# Nanobody mutations against a DUF427 domain protein

The nanobody covers a mixed surface on a DUF427 domain-containing protein from Aurantimonadaceae: an arginine-bearing helix near the N terminus, a polar loop, and a strand that runs into a proline and a tryptophan. All structures here are modeled, and every statement about binding is a prediction drawn from those models, not a measurement.

Target sequence: MSDERTAQIRERITIEPAPRTVTATFEGATLARSGKALLLKERGHDPVFYLPKEDVEMALMTPTDRHTTCPWKGEARYWSIRDGEKTADNAVWAYDTPHDGVGEIAGHVAFDRRFVEVAETD

Starting nanobody: QVQLVETGGGLVQAGGSLRLSCAASGNISIIDTMGWFRQAPGKQRELVAAIDIFGDILYADSVKGRFTISRDNTKGSVYLQMNSLKPEDTAVYYCAAEDKRRPPSAFDYWGRGTQVTVSS

Numbering is sequential along each chain and follows no antibody scheme. Mutations are always in the nanobody. Each design is compared with the parent sequence, meaning the best one so far.

## P104I+D108T

This pair of CDR3 mutations leaves predicted binding about the same. P104 rests against the target's Y78 and W93, whereas isoleucine keeps W93 and trades Y78 for Y95. T108 gives up the aspartate's salt bridge to target R66, and the binder's S105 switches its hydrogen bonding from target H45 to E42 and K73. The changes may offset one another. The starting sequence remains the parent.

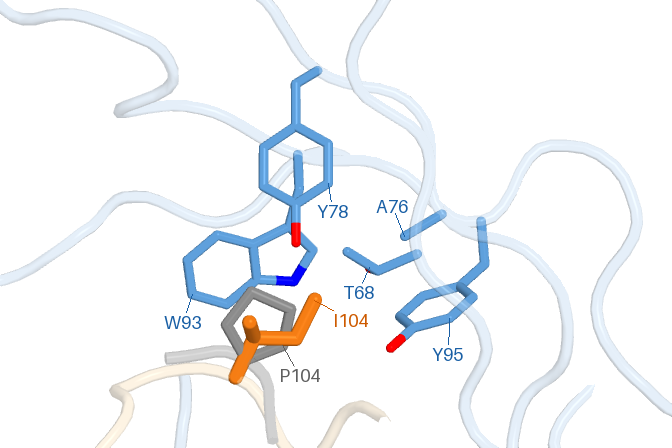
P104I near target Y78, W93 and Y95, with the old side chain in gray, the new one in orange and target residues in blue. Only one of the repeated predictions is pictured each time, with dashes for its possible hydrogen bonds; a bond that most other predictions lack is treated as absent in the text.

## F54L

F54L ranks level with the parent sequence and is not kept. In CDR2, phenylalanine lies against the target's R43 and G44, which the smaller leucine only grazes. Close packing by the ring therefore seems to add little.

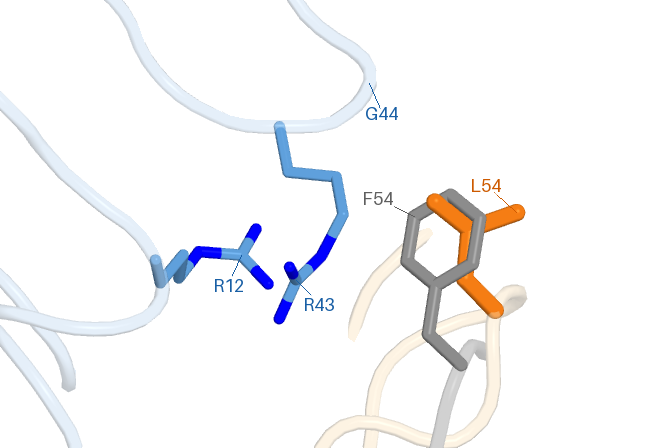
F54L beside target R43 and G44.

## D56T

D56T comes out far ahead in the prediction and becomes the parent sequence. The CDR2 aspartate forms a salt bridge with target R43 and sits against W72. Threonine keeps the W72 contact, hydrogen bonds to R43 and also packs against Q8. A small neutral side chain plausibly suits this spot because a carboxylate is costly to bury beside a tryptophan.

The wider interface shifts too. The binder's E98 gains a salt bridge to target R12, and binder D32 and T33 settle against H45 and W72, respectively, while the bridge from binder D108 to R66 disappears.

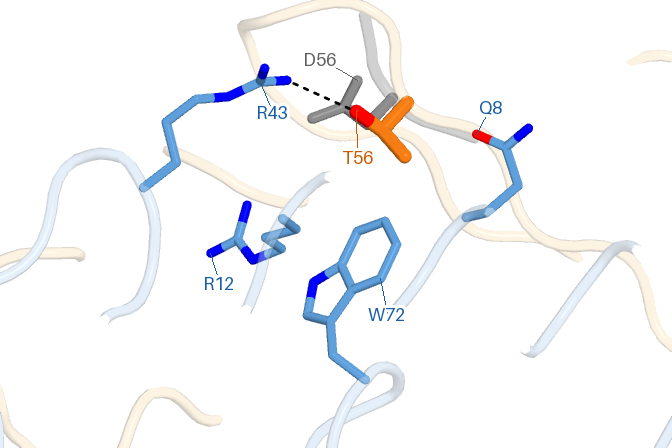
D56T among target Q8, R12, R43 and W72.

## D52N

The model makes D52N far less likely to bind, so the parent stands. D52, also in CDR2, pairs with target R12 and packs against W72. Asparagine still touches R12 but loses both the salt bridge and the tryptophan contact. Since the two side chains are nearly the same size, the negative charge is probably what matters here.

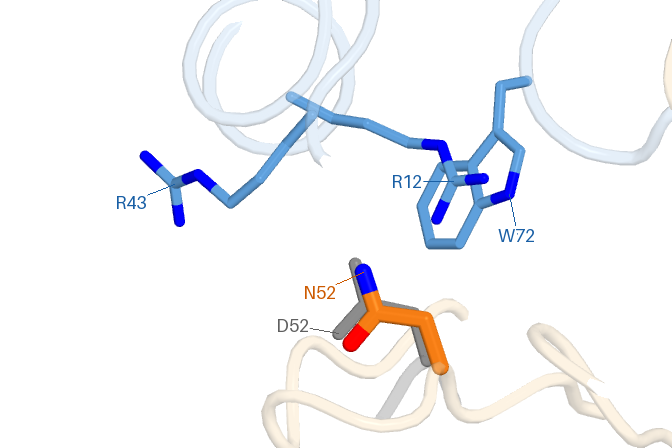
D52N with target R12, R43 and W72.

## A50F+S105L

A50F+S105L ranks worse and is dropped. At position 50 in CDR2, phenylalanine contacts target P71 just as alanine does. In CDR3, leucine leans on target H45 but cannot make serine's hydrogen bonds to E42 and K73. Losing those bonds is a plausible cost, although the larger ring at 50 could also contribute.

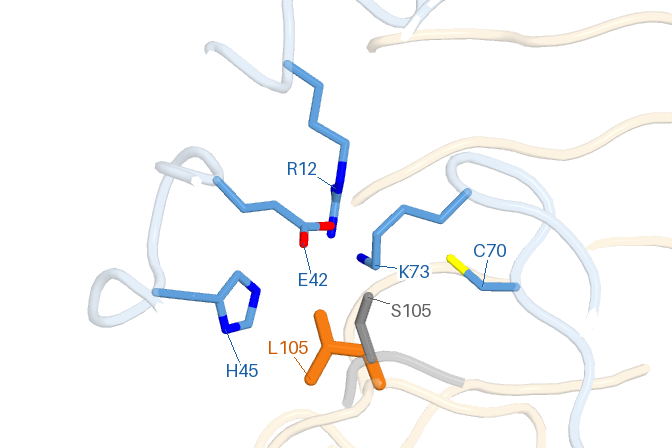
S105L near target E42, H45 and K73.

## A50G+F54A

Together these mutations are predicted to weaken binding, and neither is kept. Glycine has no methyl group to lay against target P71, and A54 only brushes R43, where phenylalanine covers R43 and G44. A new salt bridge from binder D52 to R43 apparently does not make up for the thinner packing. The cost cannot be assigned to either mutation alone.

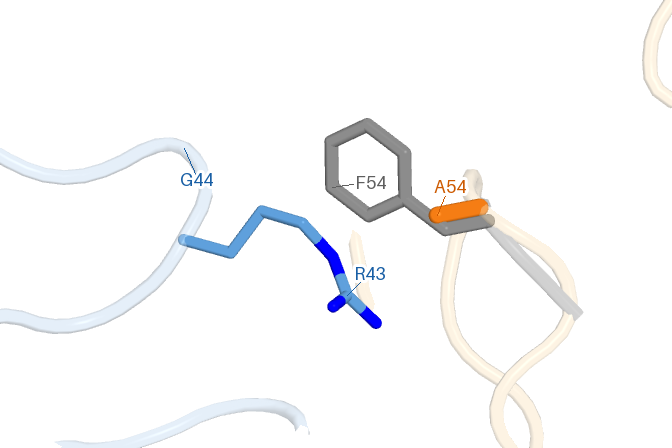
F54A beside target R43 and G44.

## R102L+F107L

This CDR3 pair is computed to be favorable and is carried into the parent sequence. R102 has no stable partner in the preceding model, and leucine only skims target R114. L107 preserves phenylalanine's backbone hydrogen bond with target T69 and its packing on P71. Elsewhere, binder T33 reaches P71 as L47 leaves it, and P103 meets R114.

Removing a positive charge near a target arginine may help, but the contacts offer no clear explanation, and the two mutations share the credit.

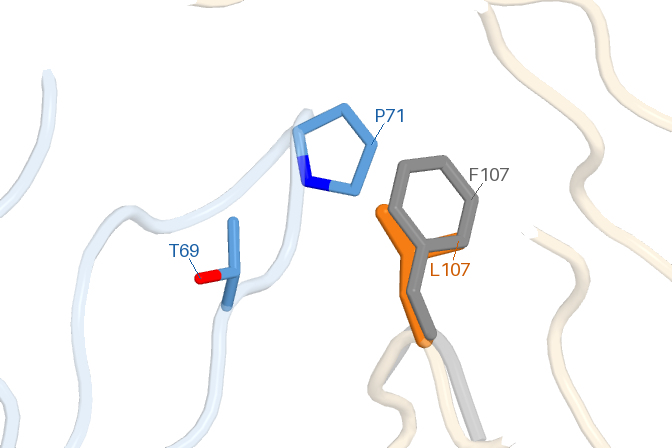
F107L next to target T69 and P71.

## L58F

L58F falls behind in the prediction and is set aside. The CDR2 leucine fits among target R5, P71 and W72. Phenylalanine retains R5 and W72 but loses P71, which suggests that a branched aliphatic side chain fills this recess better than a flat ring.

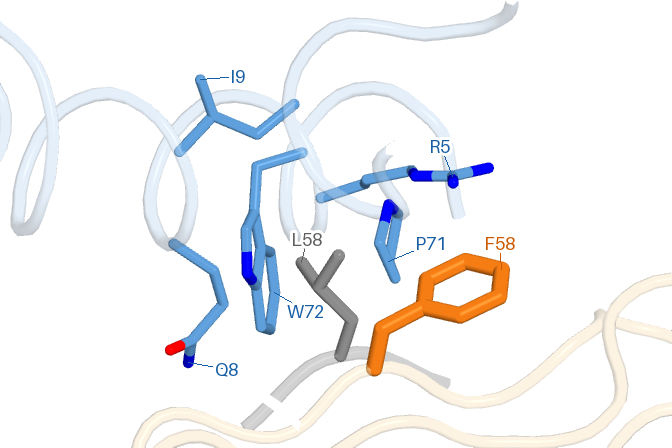
L58F among target R5, P71 and W72.

## P103Y

P103Y is predicted to strengthen binding and joins the parent sequence. The CDR3 proline touches target W93 and R114. Tyrosine instead packs against H45, D46 and V48 and hydrogen bonds to the backbone of D46. Its long ring and polar tip likely let it engage a patch that proline covers poorly. The design improves even though binder E98 now lies close to the similarly charged target E42.

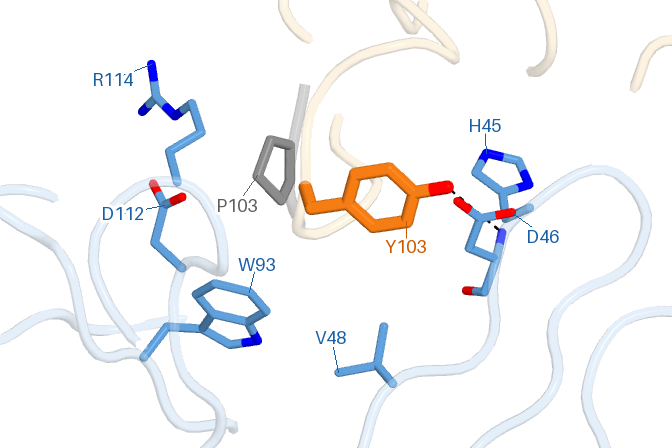
P103Y with target H45, D46, V48, W93 and R114.

## S105K

S105K ranks far worse, leaving the parent unchanged. Serine hydrogen bonds to target E42 and K73. Lysine loses these bonds, turning to H45 and making a backbone hydrogen bond to Y95, while binder E98 loses its own bond to H45. The long cation may be unwelcome near K73. As with the earlier leucine, a larger side chain seems unable to take serine's place between its partners.

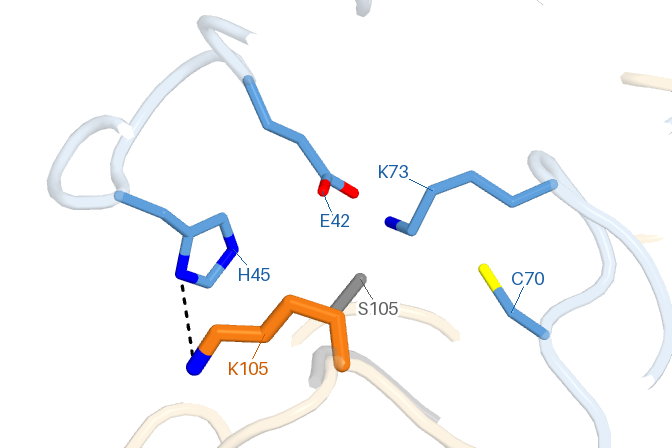
S105K near target E42, H45 and K73.

## F54L+L107M

Predicted binding is essentially unchanged with F54L+L107M, and the pair is not adopted. L54 keeps contact with target R43 but not G44. M107 reproduces leucine's backbone bond with T69 and its packing on P71, so position 107 appears to tolerate more than one hydrophobic shape.

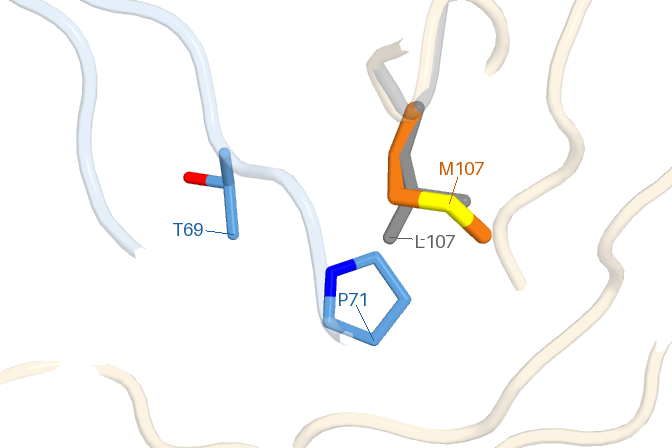
L107M next to target T69 and P71.

## A50S

A50S ties with the parent sequence, which stays in place. Serine sits against target P71 as alanine does, and its hydroxyl finds no hydrogen bond partner on the target. Either small side chain seems adequate.

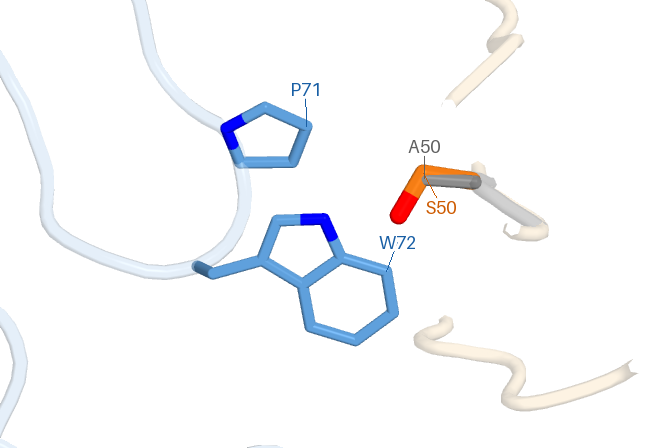
A50S beside target P71 and W72.

## E98D

E98D is computed to be unfavorable and is discarded. This CDR3 glutamate forms a salt bridge with target R12 and a hydrogen bond with H45. Aspartate, one methylene shorter, holds no lasting contact, and binder Y103 also slips from H45 and D46 toward D112 and R114. Reach evidently matters as well as charge, and escaping the repulsion from target E42 does not seem to compensate.

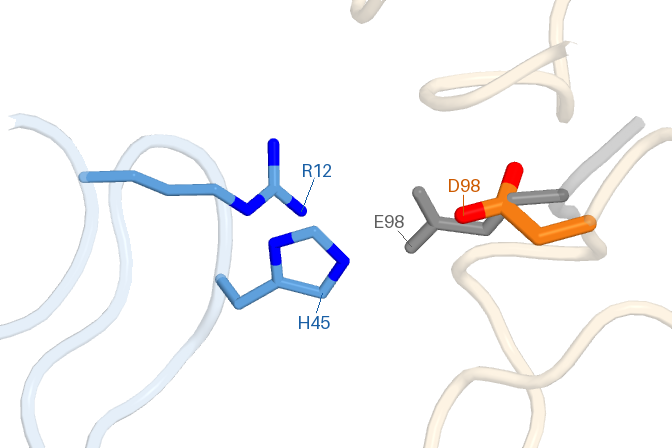
E98D with target R12 and H45.

## A106K

A106K comes out neither ahead nor behind and is not retained. The CDR3 alanine makes only light contact with target T68 and T69. Lysine packs against T68 but brings its positive charge near R66, so gain and penalty may cancel.

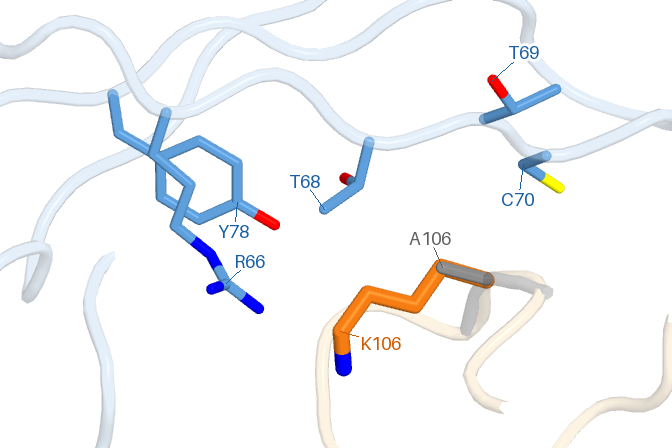
A106K near target R66, T68 and T69.

## A50Y+L107V

By the model, A50Y+L107V is less likely to bind, and the parent is kept. Tyrosine adds target W72 to alanine's P71 contact. Valine keeps the backbone bond with T69 but, unlike leucine, falls short of P71. Binder E98 also loses its links to R12 and H45. Crowding at 50, a gap at 107 or both could be responsible.

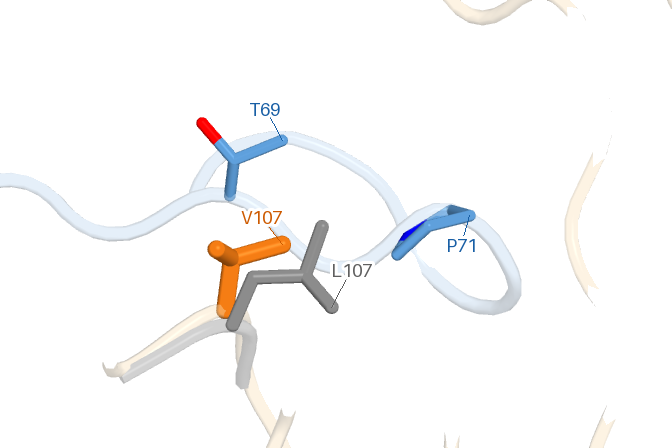
L107V next to target T69 and P71.

## I57L

I57L ranks about the same and is not carried forward. The CDR2 isoleucine has only glancing contact with target Q8 and W72. L57 makes a backbone hydrogen bond to Q8, but so does isoleucine in some other models, including the starting one. The side chain itself appears to matter little.

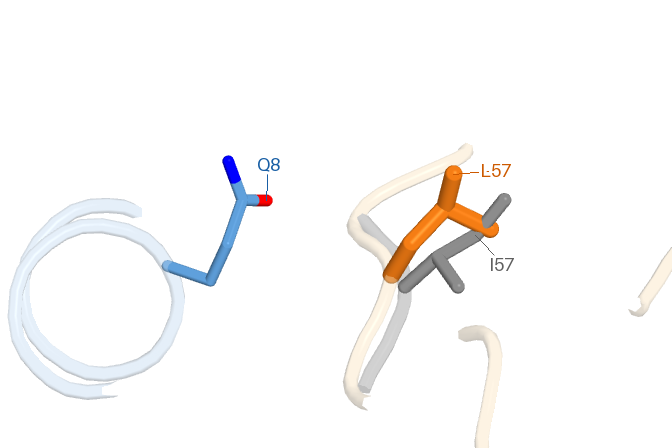
I57L beside target Q8.

## The resulting sequence

The best design overall carries D56T+R102L+P103Y+F107L. It ranks far better than the starting nanobody, and its interface is predicted with confidence.

Final sequence: QVQLVETGGGLVQAGGSLRLSCAASGNISIIDTMGWFRQAPGKQRELVAAIDIFGTILYADSVKGRFTISRDNTKGSVYLQMNSLKPEDTAVYYCAAEDKRLYPSALDYWGRGTQVTVSS

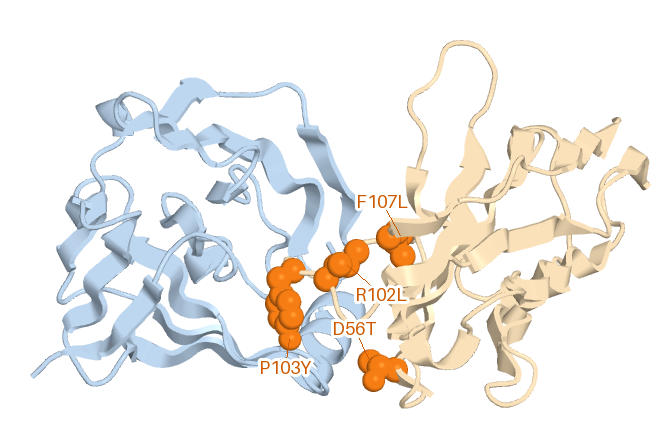
The whole final complex, with the target in pale blue, the binder in pale orange and the side chains that differ from the start as orange spheres.

## What this target wants from a binder

The predictions favor acidic side chains around target R12. Binder D32, D52 and E98 all pair with it, and the mutations indicate that 52 needs its charge and 98 its length. Position 56, against target Q8 and W72, does much better with neutral threonine than with aspartate.

Target P71 and W72 form a hydrophobic center, covered by binder T33, a small residue at 50 and leucine at 58. Leucine or methionine at 107 packs against P71 while its backbone bonds to T69. Elsewhere in CDR3, the models prefer tyrosine at 103 for the target's H45, D46 and V48, and serine at 105 for E42 and K73. Leucine at 102 is supported only in combination with F107L. Positions 54, 57 and 106 tolerate the single mutations tried.

The predictions argue against asparagine at 52, phenylalanine at 58, aspartate at 98 and lysine at 105. Glycine or an aromatic ring at 50, alanine at 54, leucine at 105 and valine at 107 also warrant caution, though each appears only in an unfavorable pair.